# Fitting a nanobody to the mixed surface of ScmD

How can a binder cover greasy side chains while also satisfying the polar groups among them? That is the problem posed by this site on ScmD, a SynChlorMet cassette protein from Marinilabiliaceae. Its helices mix aliphatic and aromatic residues with acidic ones, and a neighbouring strand offers backbone hydrogen bonds.

The target sequence, possibly one domain of the protein, is: MDVSLVYRKNERFVEKAIGEEKVLVPLTDNVADMNKVYNLNEVASFIYDAIDGVKSMADLKSVLLENYEVTEEVALNDIKYFITDMVDKGVLSIKS

The starting nanobody is: EVQLVESGGGLVQAGGSLRLSCVASGIDIDDDPMAWYRQPPGNERDWVATIMPIIAMYADSVKGRFTVSRDNAKNTLYLQMNSLEPEDTATYYCWDIDNKIWGQGTLVTVSS

Structure prediction before any mutation:
């Protein structure tokens, strides 16, 4: 996975913060698909908020390391897995 | 030789709790991205929860009731299920995302 890649949010997903966590709700044909509602814990929510269509995966790693006491290896791996999972779910895509 | 084995399923009344375990053998799941899925009778396998070293995500249908966790020393993934509803009735599977290995499944039946 190329850490220089930049990802963007799919605009069909509406986000709602609930405390430090977040709920992602897809709107398809003006209807929420409740089978594709995703709840993100605090750390997942933080990473999702940092995705701005400008920061690369490497930049997201640096932001996570500045805000959480984790090793560089853990930070990079979690971001890789999170982004891969979000792309598979249609929440994120590679910016073109 | 490499396998994931779920346990802890059974019959429980609505409002009850169960804790599912997924024990890995032949591989080390320490810090692997892992998931729980469930397959209700006659339906597709649905995503329930995903856990990574510091990230966790949940389907809306289980948020606030289910908690995914792991114990690396025991090579085991857990799903704590509280406030169970009849709609939670399903066979529950663990999934190792990187190694692409499914467990054998454990049946949970929630009676009203």
């Amino acid at each position: 996975m190329d850490v220089s890649l930049v990802y963007r949010k799919n605009e069909r997903f509406v986000e709602k913060a609930i405390g430090e966590e977040k709920v992602l709700v897809p709107l398809t044909d003006n209807v929420a698909d409740m089978n594709k509602v995703y709840n993100l814990n605090e750390v997942a929510s933080f990473i999702y908020d940092a995705i701005d269509g400008v920061k690369s995966m490497a930049d997201l790693k640096s932001v996570l390391l500045e805000n959480y006491e984790v090793t560089e290896e853990v930070a990079l791996n979690d971001i890789k897995y999170f982004i891969t999972d979000m792309v598979d779910k249609g929440v994120l895509s590679i910016k073109s | 030789e490499v396998q994931l084995v779920e346990s802890g399923g059974g019959l429980v009344q609505a409002g009850g709790s169960l804790r599912l375990s997924c024990v890995a053998s032949g591989i080390d799941i320490d810090d692997d991205p892992m998931a729980w899925y469930r397959q209700p009778p006659g339906n597709e396998r649905d995503w329930v929860a995903t856990i990574m070293p510091i990230i966790a995500m949940y389907a809306d249908s289980v948020k606030g009731r289910f908690t995914v966790s792991r114990d690396n020393a025991k090579n085991t993934l857990y799903l704590q299920m509280n406030s169970l509803e009849p709609e939670d009735t399903a066979t529950y599977y663990c999934w190792d995302i990187d190694n692409k290995i499914w467990g054998q499944g454990t049946l949970v039946t929630v009676s009203s």

Residues are numbered sequentially along each chain, not by an antibody scheme. All structures and outcomes here are computed predictions, not measurements. Each mutant is compared with the parent, meaning the best design so far, and every edit is in the binder.

## 1. M52V

Does M52V retain, exceed or fall short of the parent's predicted binding? It is predicted to fall short.

The binder's Met52, in CDR2, lies against the target's Tyr81 and Phe82. With valine, the model cannot place the binder reliably. A short, branched side chain may lack the reach to cover those rings.

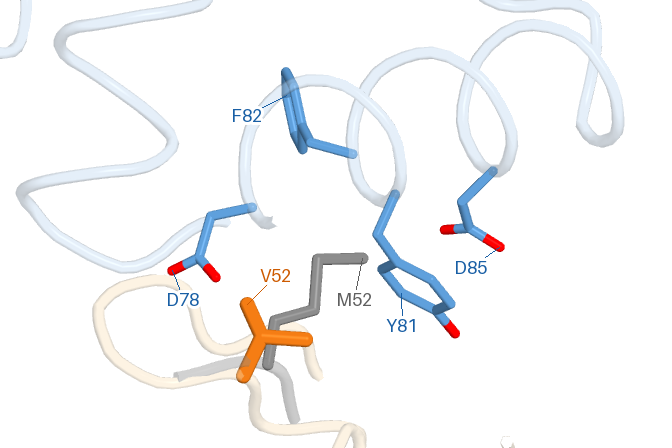
M52V near the target's Tyr81 and Phe82, with the old side chain gray, the new one orange and target residues blue. Here and below, any dashes link polar atoms that lie close in one sampled model; a bond that most other predictions lack is treated as absent in the text.

## 2. N99Y

Is weaker binding predicted for N99Y? No, comparable binding is predicted, and the parent stays.

Neither asparagine nor tyrosine at this CDR3 position keeps steady contact with the target, so the ring has little to offer. Elsewhere, the binder's Met57 loses contact with the target's Asp85, at no evident cost.

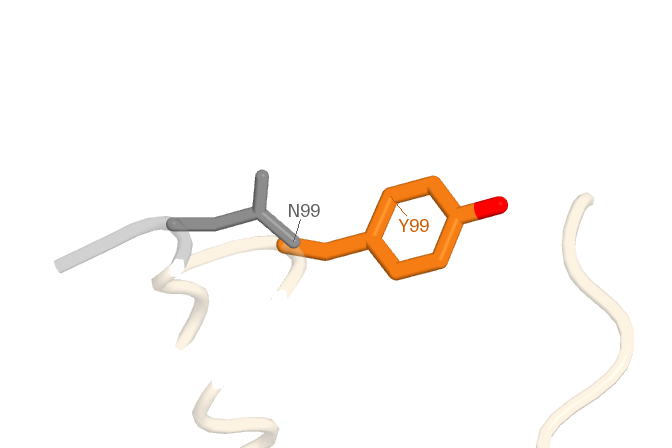
N99Y, with no target residue close enough to draw.

## 3. I55K

Which is predicted to bind more strongly, I55K or the parent? The prediction favors the parent.

Ile55, in CDR2, nestles among the target's Val43, Ala44, Ile47 and Phe82, while its backbone hydrogen-bonds to Asp78. The lysine mutant has no trustworthy bound structure. Burying a charge in this largely nonpolar pocket is probably costly, even with an acid nearby.

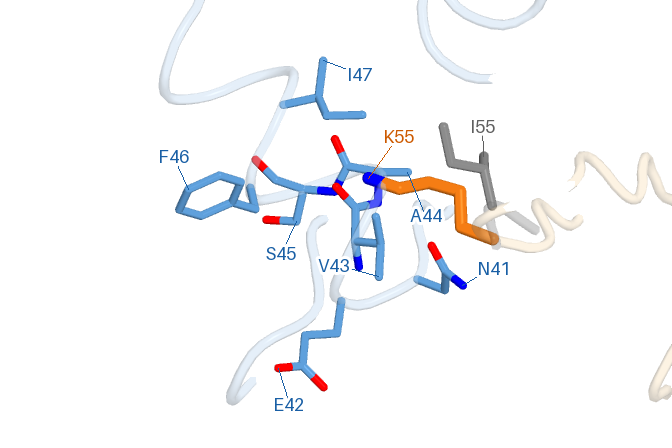
I55K laid onto the parent's pose, near the target's Val43, Ala44 and Ile47.

## 4. A56V/M57E

If A56V/M57E is introduced, is binding predicted to drop? Yes, it is.

In the parent's CDR2, Ala56 pairs backbone to backbone with the target's Asn41, and Met57 rests on the target's Leu40, Phe82 and Asp85. The mutant's placement is uncertain. Glutamate would bring negative charge beside nonpolar residues and another acid, a plausible liability, but the edits cannot be judged separately.

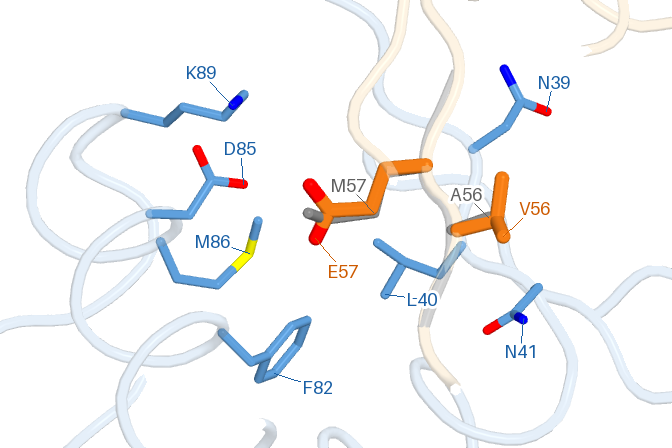
A56V/M57E beside the target's Leu40, Asn41, Phe82 and Asp85.

## 5. A56P/Y58F

Does A56P/Y58F match, surpass or trail the parent? It trails in predicted binding.

The binder's Ala56 and Tyr58 form backbone hydrogen bonds with the target's Asn41 and Asn39, respectively, and the mutant finds no convincing way to dock. Proline lacks an amide hydrogen and could disrupt this pairing, though the loss of the tyrosine hydroxyl may also contribute.

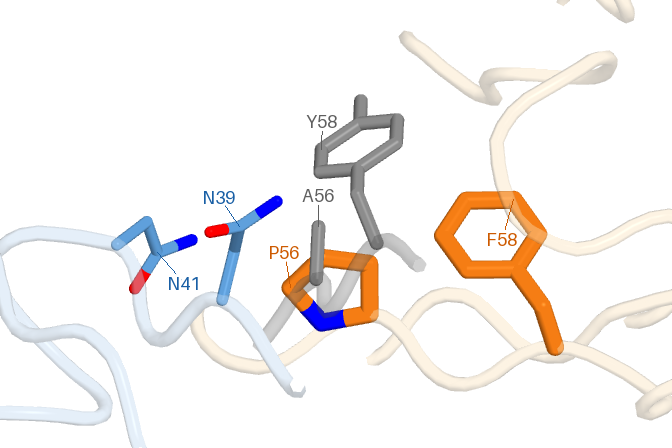
A56P/Y58F alongside the target's Asn39 and Asn41.

## 6. P33I/M52W

Is P33I/M52W expected to bind less well? Yes, weaker binding is predicted.

Pro33, in CDR1, shares the target's Tyr81 with the binder's Met52. After both are replaced, the modelled complex is unreliable. Tryptophan may be too bulky for the space methionine fills, or isoleucine may disturb CDR1.

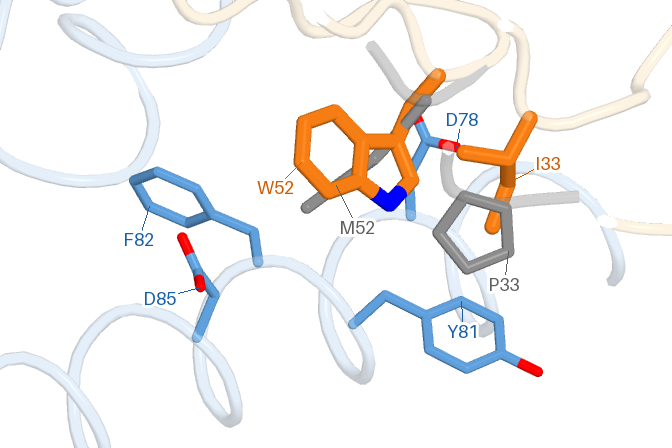
P33I/M52W near the target's Tyr81 and Phe82.

## 7. P33S/I55T

How does P33S/I55T rank against the parent? They look equivalent in the prediction, so neither edit is kept.

The binder's Ser33 still touches the target's Tyr81. Thr55 gives up the target's Ile47 and Phe82 but keeps Val43 and Ala44 and adds a side-chain hydrogen bond to Asp78. That bond may offset the reduced packing and the backbone bonds lost to the target's Asn41 and Val37.

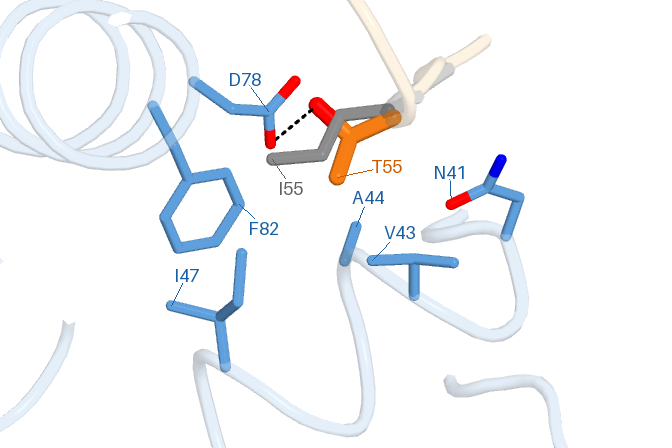
I55T among the target's Val43, Ala44, Ile47, Asp78 and Phe82.

## 8. P33V/A59S

Suppose we make P33V/A59S: does predicted binding fall? Yes, it falls.

The parent's Pro33 contacts the target's Tyr81, while Ala59, in CDR2, only grazes the target's Val37 and Asn39. No dependable arrangement emerges for the mutant. These modest contacts do not explain the result, and either edit could be responsible.

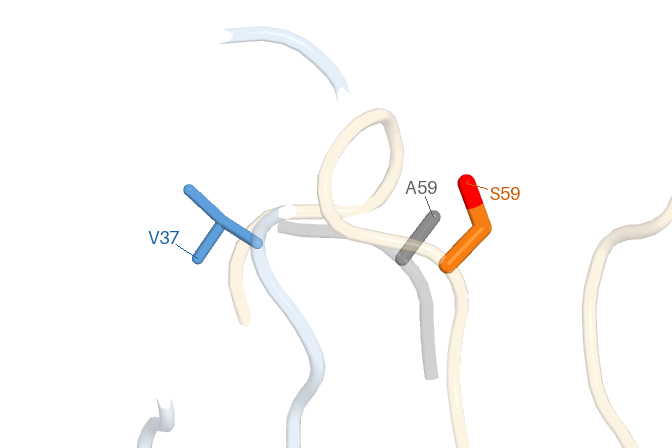
A59S next to the target's Val37.

## 9. M52N

Does M52N keep, improve or weaken predicted binding? It is predicted to weaken it.

Asparagine replaces the flexible, nonpolar chain that covers the target's Tyr81 and Phe82, and the binder's position becomes doubtful. Together with M52V, this suggests that the rings need a side chain with methionine's reach.

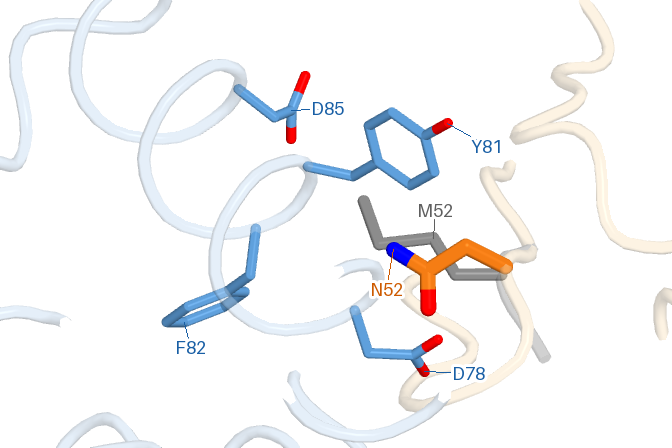
M52N laid onto the parent's pose, near the target's Tyr81 and Phe82.

## 10. P53L

Is P53L predicted to bind less well? No, much better binding is predicted, and this mutant becomes the parent.

Pro53, in CDR2, only rests against the target's Asp78. Leucine keeps that contact, reaches the target's Val74 and gains a backbone hydrogen bond to Asp78. Replacing proline frees an amide hydrogen, a natural partner for a carboxylate. These gains apparently outweigh lost contacts with the target's Lys89, Asp85 and Val37.

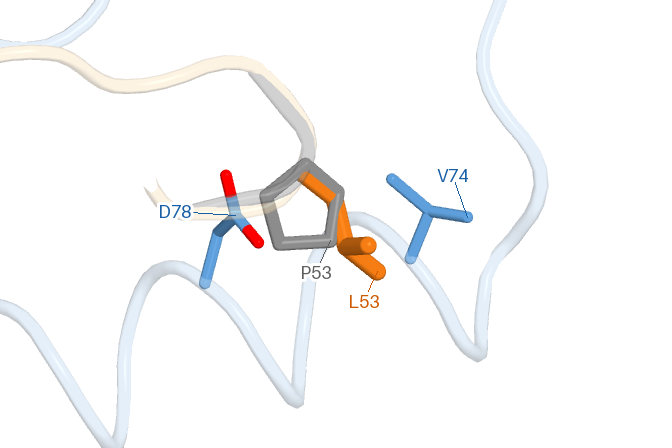
P53L beside the target's Val74 and Asp78.

## 11. A56I

Which ranks higher for predicted binding, A56I or the parent? The mutant appears far stronger in the prediction and is carried forward.

Ile56 keeps the backbone pairing and packing with the target's Asn41, although another hydrogen bond there is lost, as is one from the binder's Tyr58 to Asn39. The framework's Trp47 and Asp60 regain the target's Lys89 and Val37, respectively. Isoleucine is beta-branched, forking right next to the backbone, and may steady the extended shape needed for pairing.

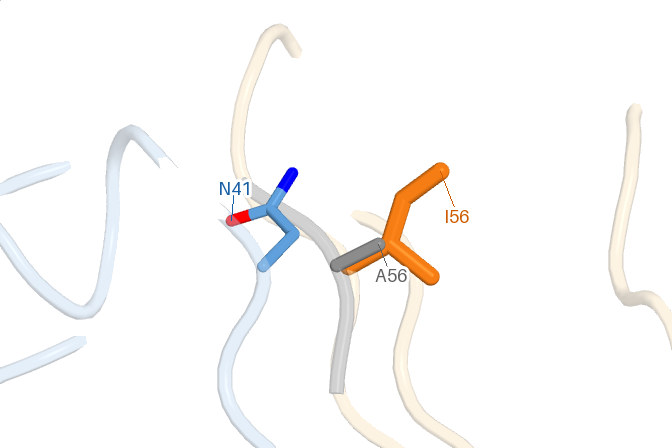
A56I against the target's Asn41.

## 12. M52K/I56Q

With M52K/I56Q in place, is binding predicted to drop? Yes, and both edits are discarded.

Lys52 forms a salt bridge with the target's Asp78 and still touches Tyr81, but leaves Phe82. Gln56 keeps the pairing with the target's Asn41. Among other shifts, the binder's Ile55 loses the target's Ile47. The salt bridge may not repay the lost nonpolar packing, or the loss of branching at 56 may be the cost.

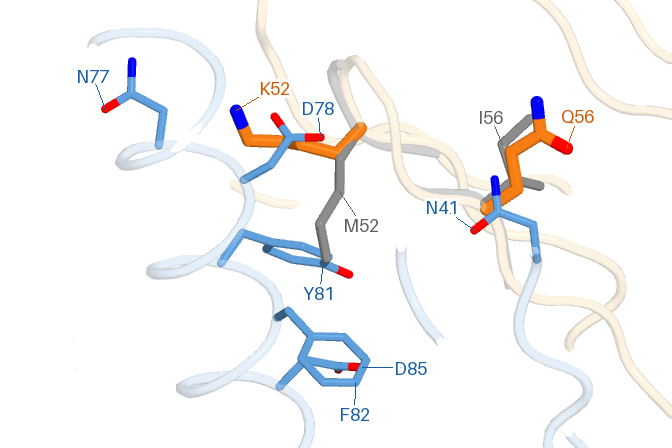
M52K/I56Q near the target's Asn41, Asp78, Tyr81 and Phe82.

## 13. L53Q/I55V

Does L53Q/I55V retain, exceed or fall short of the parent's predicted binding? It is predicted to exceed it, and both edits pass into the new parent.

Gln53 keeps the target's Val74 and the backbone bond to Asp78, though it no longer packs on that acid. Val55 retains the target's Ala44 and Asp78 while withdrawing from Val43, Ile47 and Phe82. Reduced contact does not explain a gain. The loop may sit more comfortably, but neither edit can be credited alone.

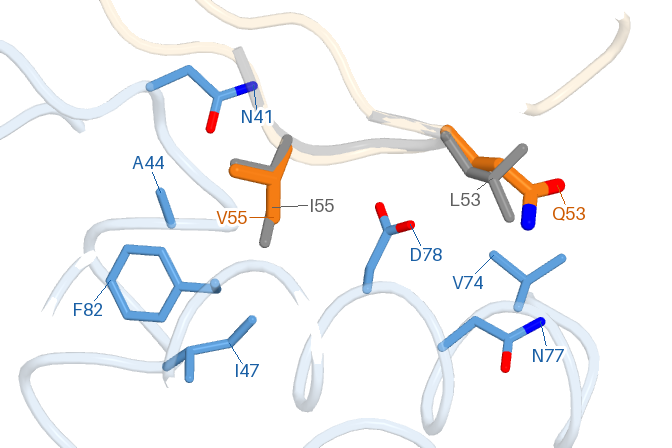
L53Q/I55V near the target's Ala44, Val74 and Asp78.

## 14. I56T

Should I56T be expected to bind less well? No, similar binding is expected, and isoleucine stays.

Thr56 preserves the backbone bonds with the target's Asn41 and trades packing on that residue for a side-chain hydrogen bond. Threonine is also beta-branched, which suggests that shape matters more here than greasiness.

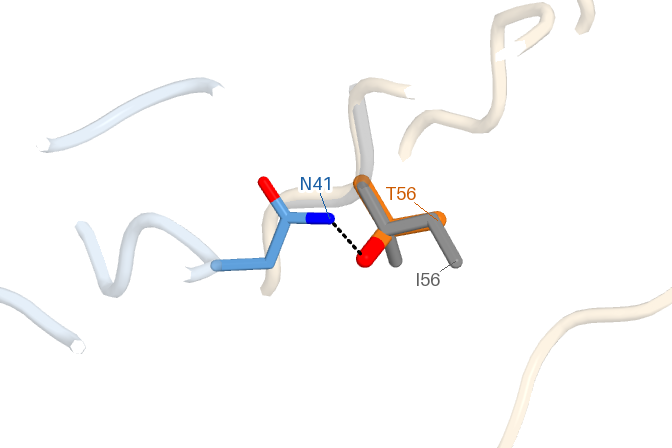
I56T beside the target's Asn41.

## 15. I54L

Which is predicted to bind more tightly, I54L or the parent? Neither is predicted to have the edge, so the parent remains.

At this CDR2 position, both isomers pack on the target's Val43, Val70, Val74 and Asp78, with backbone bonds to Asn41 and Asp78. The binder's Val55 also picks up the target's Phe82. This patch seems to accept either aliphatic shape.

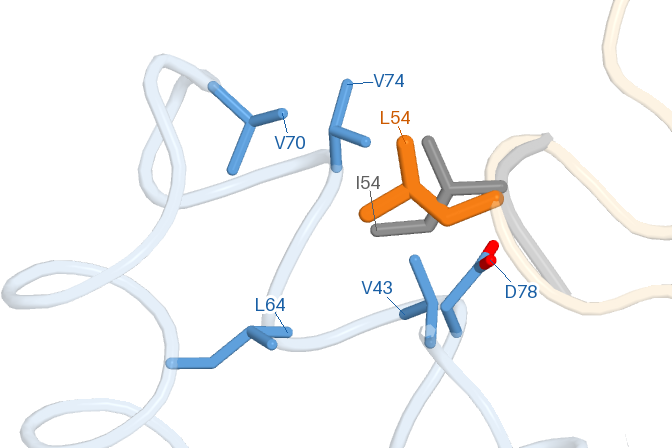
I54L among the target's Val43, Val70, Val74 and Asp78.

## 16. Q53R/D98E

Assuming Q53R/D98E is introduced, does predicted binding drop? No, it stays level, and the edits are not kept.

Arg53 repeats glutamine's contacts with the target's Val74 and Asp78 without forming a salt bridge. In CDR3, Glu98 still packs on the target's Tyr81 but loses the hydrogen bond that Asp98 makes to it, while the binder's Ile97 gains contact with the ring. That bond seems dispensable, unless the changes compensate for each other.

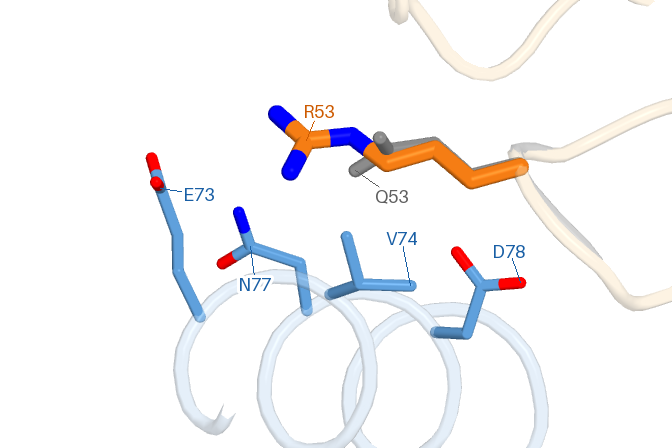
Q53R near the target's Glu73, Val74 and Asp78.

## 17. V55L

Does V55L equal, beat or fall short of the parent? Its predicted binding falls far short.

Leu55 keeps valine's contacts with the target's Ala44 and Asp78 and adds Val43 and Phe82, so touching more is not enough. Isoleucine, threonine and valine all branch next to the backbone. Leucine branches farther out and may strain the fit in this pocket.

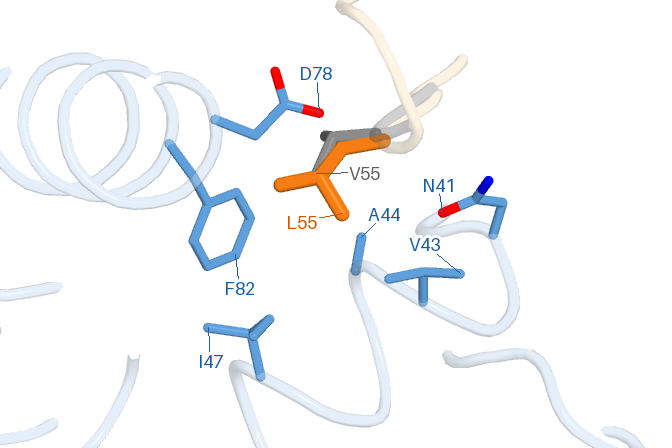
V55L among the target's Val43, Ala44, Asp78 and Phe82.

## 18. I56P

Is weaker binding expected with I56P? Yes, far weaker binding is predicted.

Ile56 pairs its backbone with the target's Asn41, whereas the proline mutant has no credible docked position. This time proline is the only edit, supporting the inference that position 56 needs an amide hydrogen and a strand-like backbone.

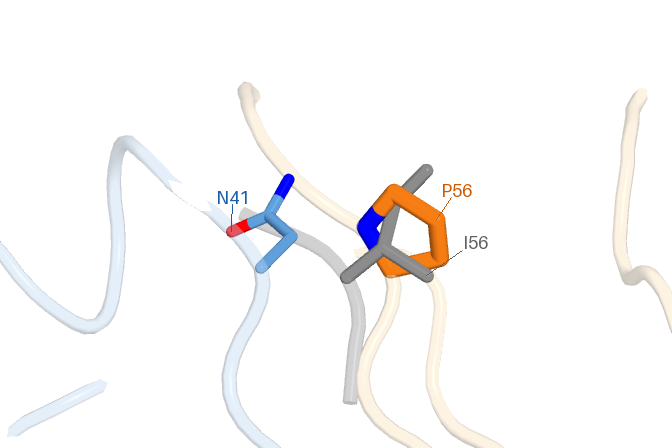
I56P laid onto the parent's pose, beside the target's Asn41.

## 19. I54V/I56T

How does I54V/I56T rank against the parent? Their predicted binding is about the same, and the parent stands.

The shorter Val54 loses the target's Val70 but keeps its other packing and its backbone bonds. Thr56 pairs with the target's Asn41, packs on it and adds a side-chain hydrogen bond. Both positions seem to tolerate a smaller branched residue.

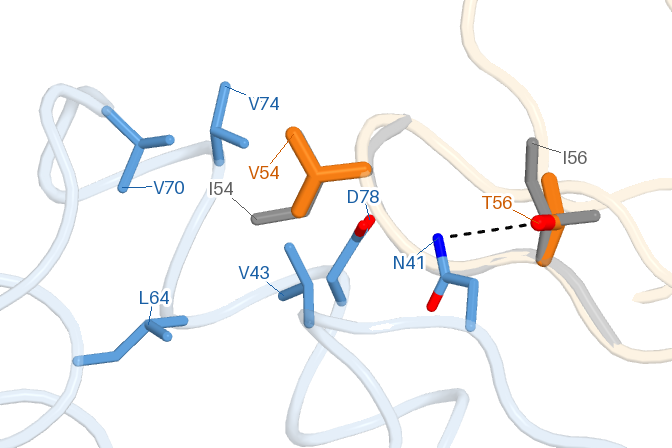
I54V/I56T near the target's Asn41, Val43, Val70, Val74 and Asp78.

## What the predictions favor

The best design is the mutant from step 13, which differs from the start by P53Q/I55V/A56I. Its predicted binding is far better than the starting nanobody's, and its interface is modelled with confidence.

Its sequence is: EVQLVESGGGLVQAGGSLRLSCVASGIDIDDDPMAWYRQPPGNERDWVATIMQIVIMYADSVKGRFTVSRDNAKNTLYLQMNSLEPEDTATYYCWDIDNKIWGQGTLVTVSS

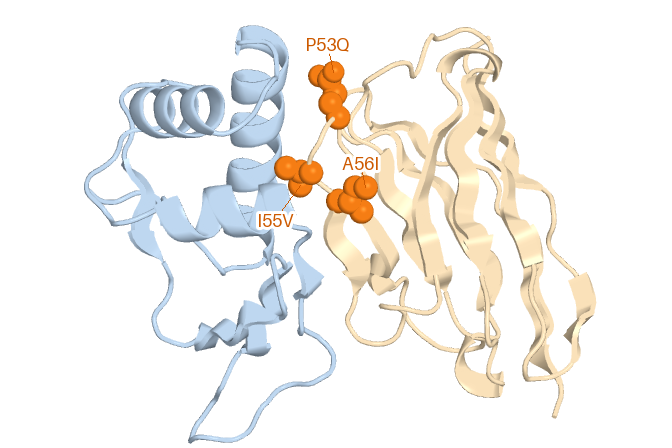
The final complex, with the target pale blue, the binder pale orange and the side chains that differ from the start as orange spheres.

CDR2 carries most of this interface. The predictions favor a binder whose backbone bonds to the target's Asp78 from positions 53 to 55, and pairs with the target's Asn41 and Asn39 from positions 56 and 58. Around it, the binder's Pro33 and Asp98 meet the target's Tyr81, and the framework's Trp47, Asp60 and Lys63 contact the target's Tyr38, Val37 and Glu21, respectively.

For side chains, the predictions favor methionine at 52 against the target's aromatic rings. Position 53 does well with a residue that has an amide hydrogen and reaches the target's Val74, and 54 accepts isoleucine, leucine or valine. Position 55 prefers a compact beta-branched residue, with valine in the best design, and 56 suits isoleucine or threonine. Methionine at 57 covers the target's Leu40, Phe82 and Met86.

The predictions argue against proline at 53 or 56, short side chains at 52, and lysine or leucine at 55. Lysine or tryptophan at 52 and glutamate at 57 are also suspect, though each appears only alongside another edit.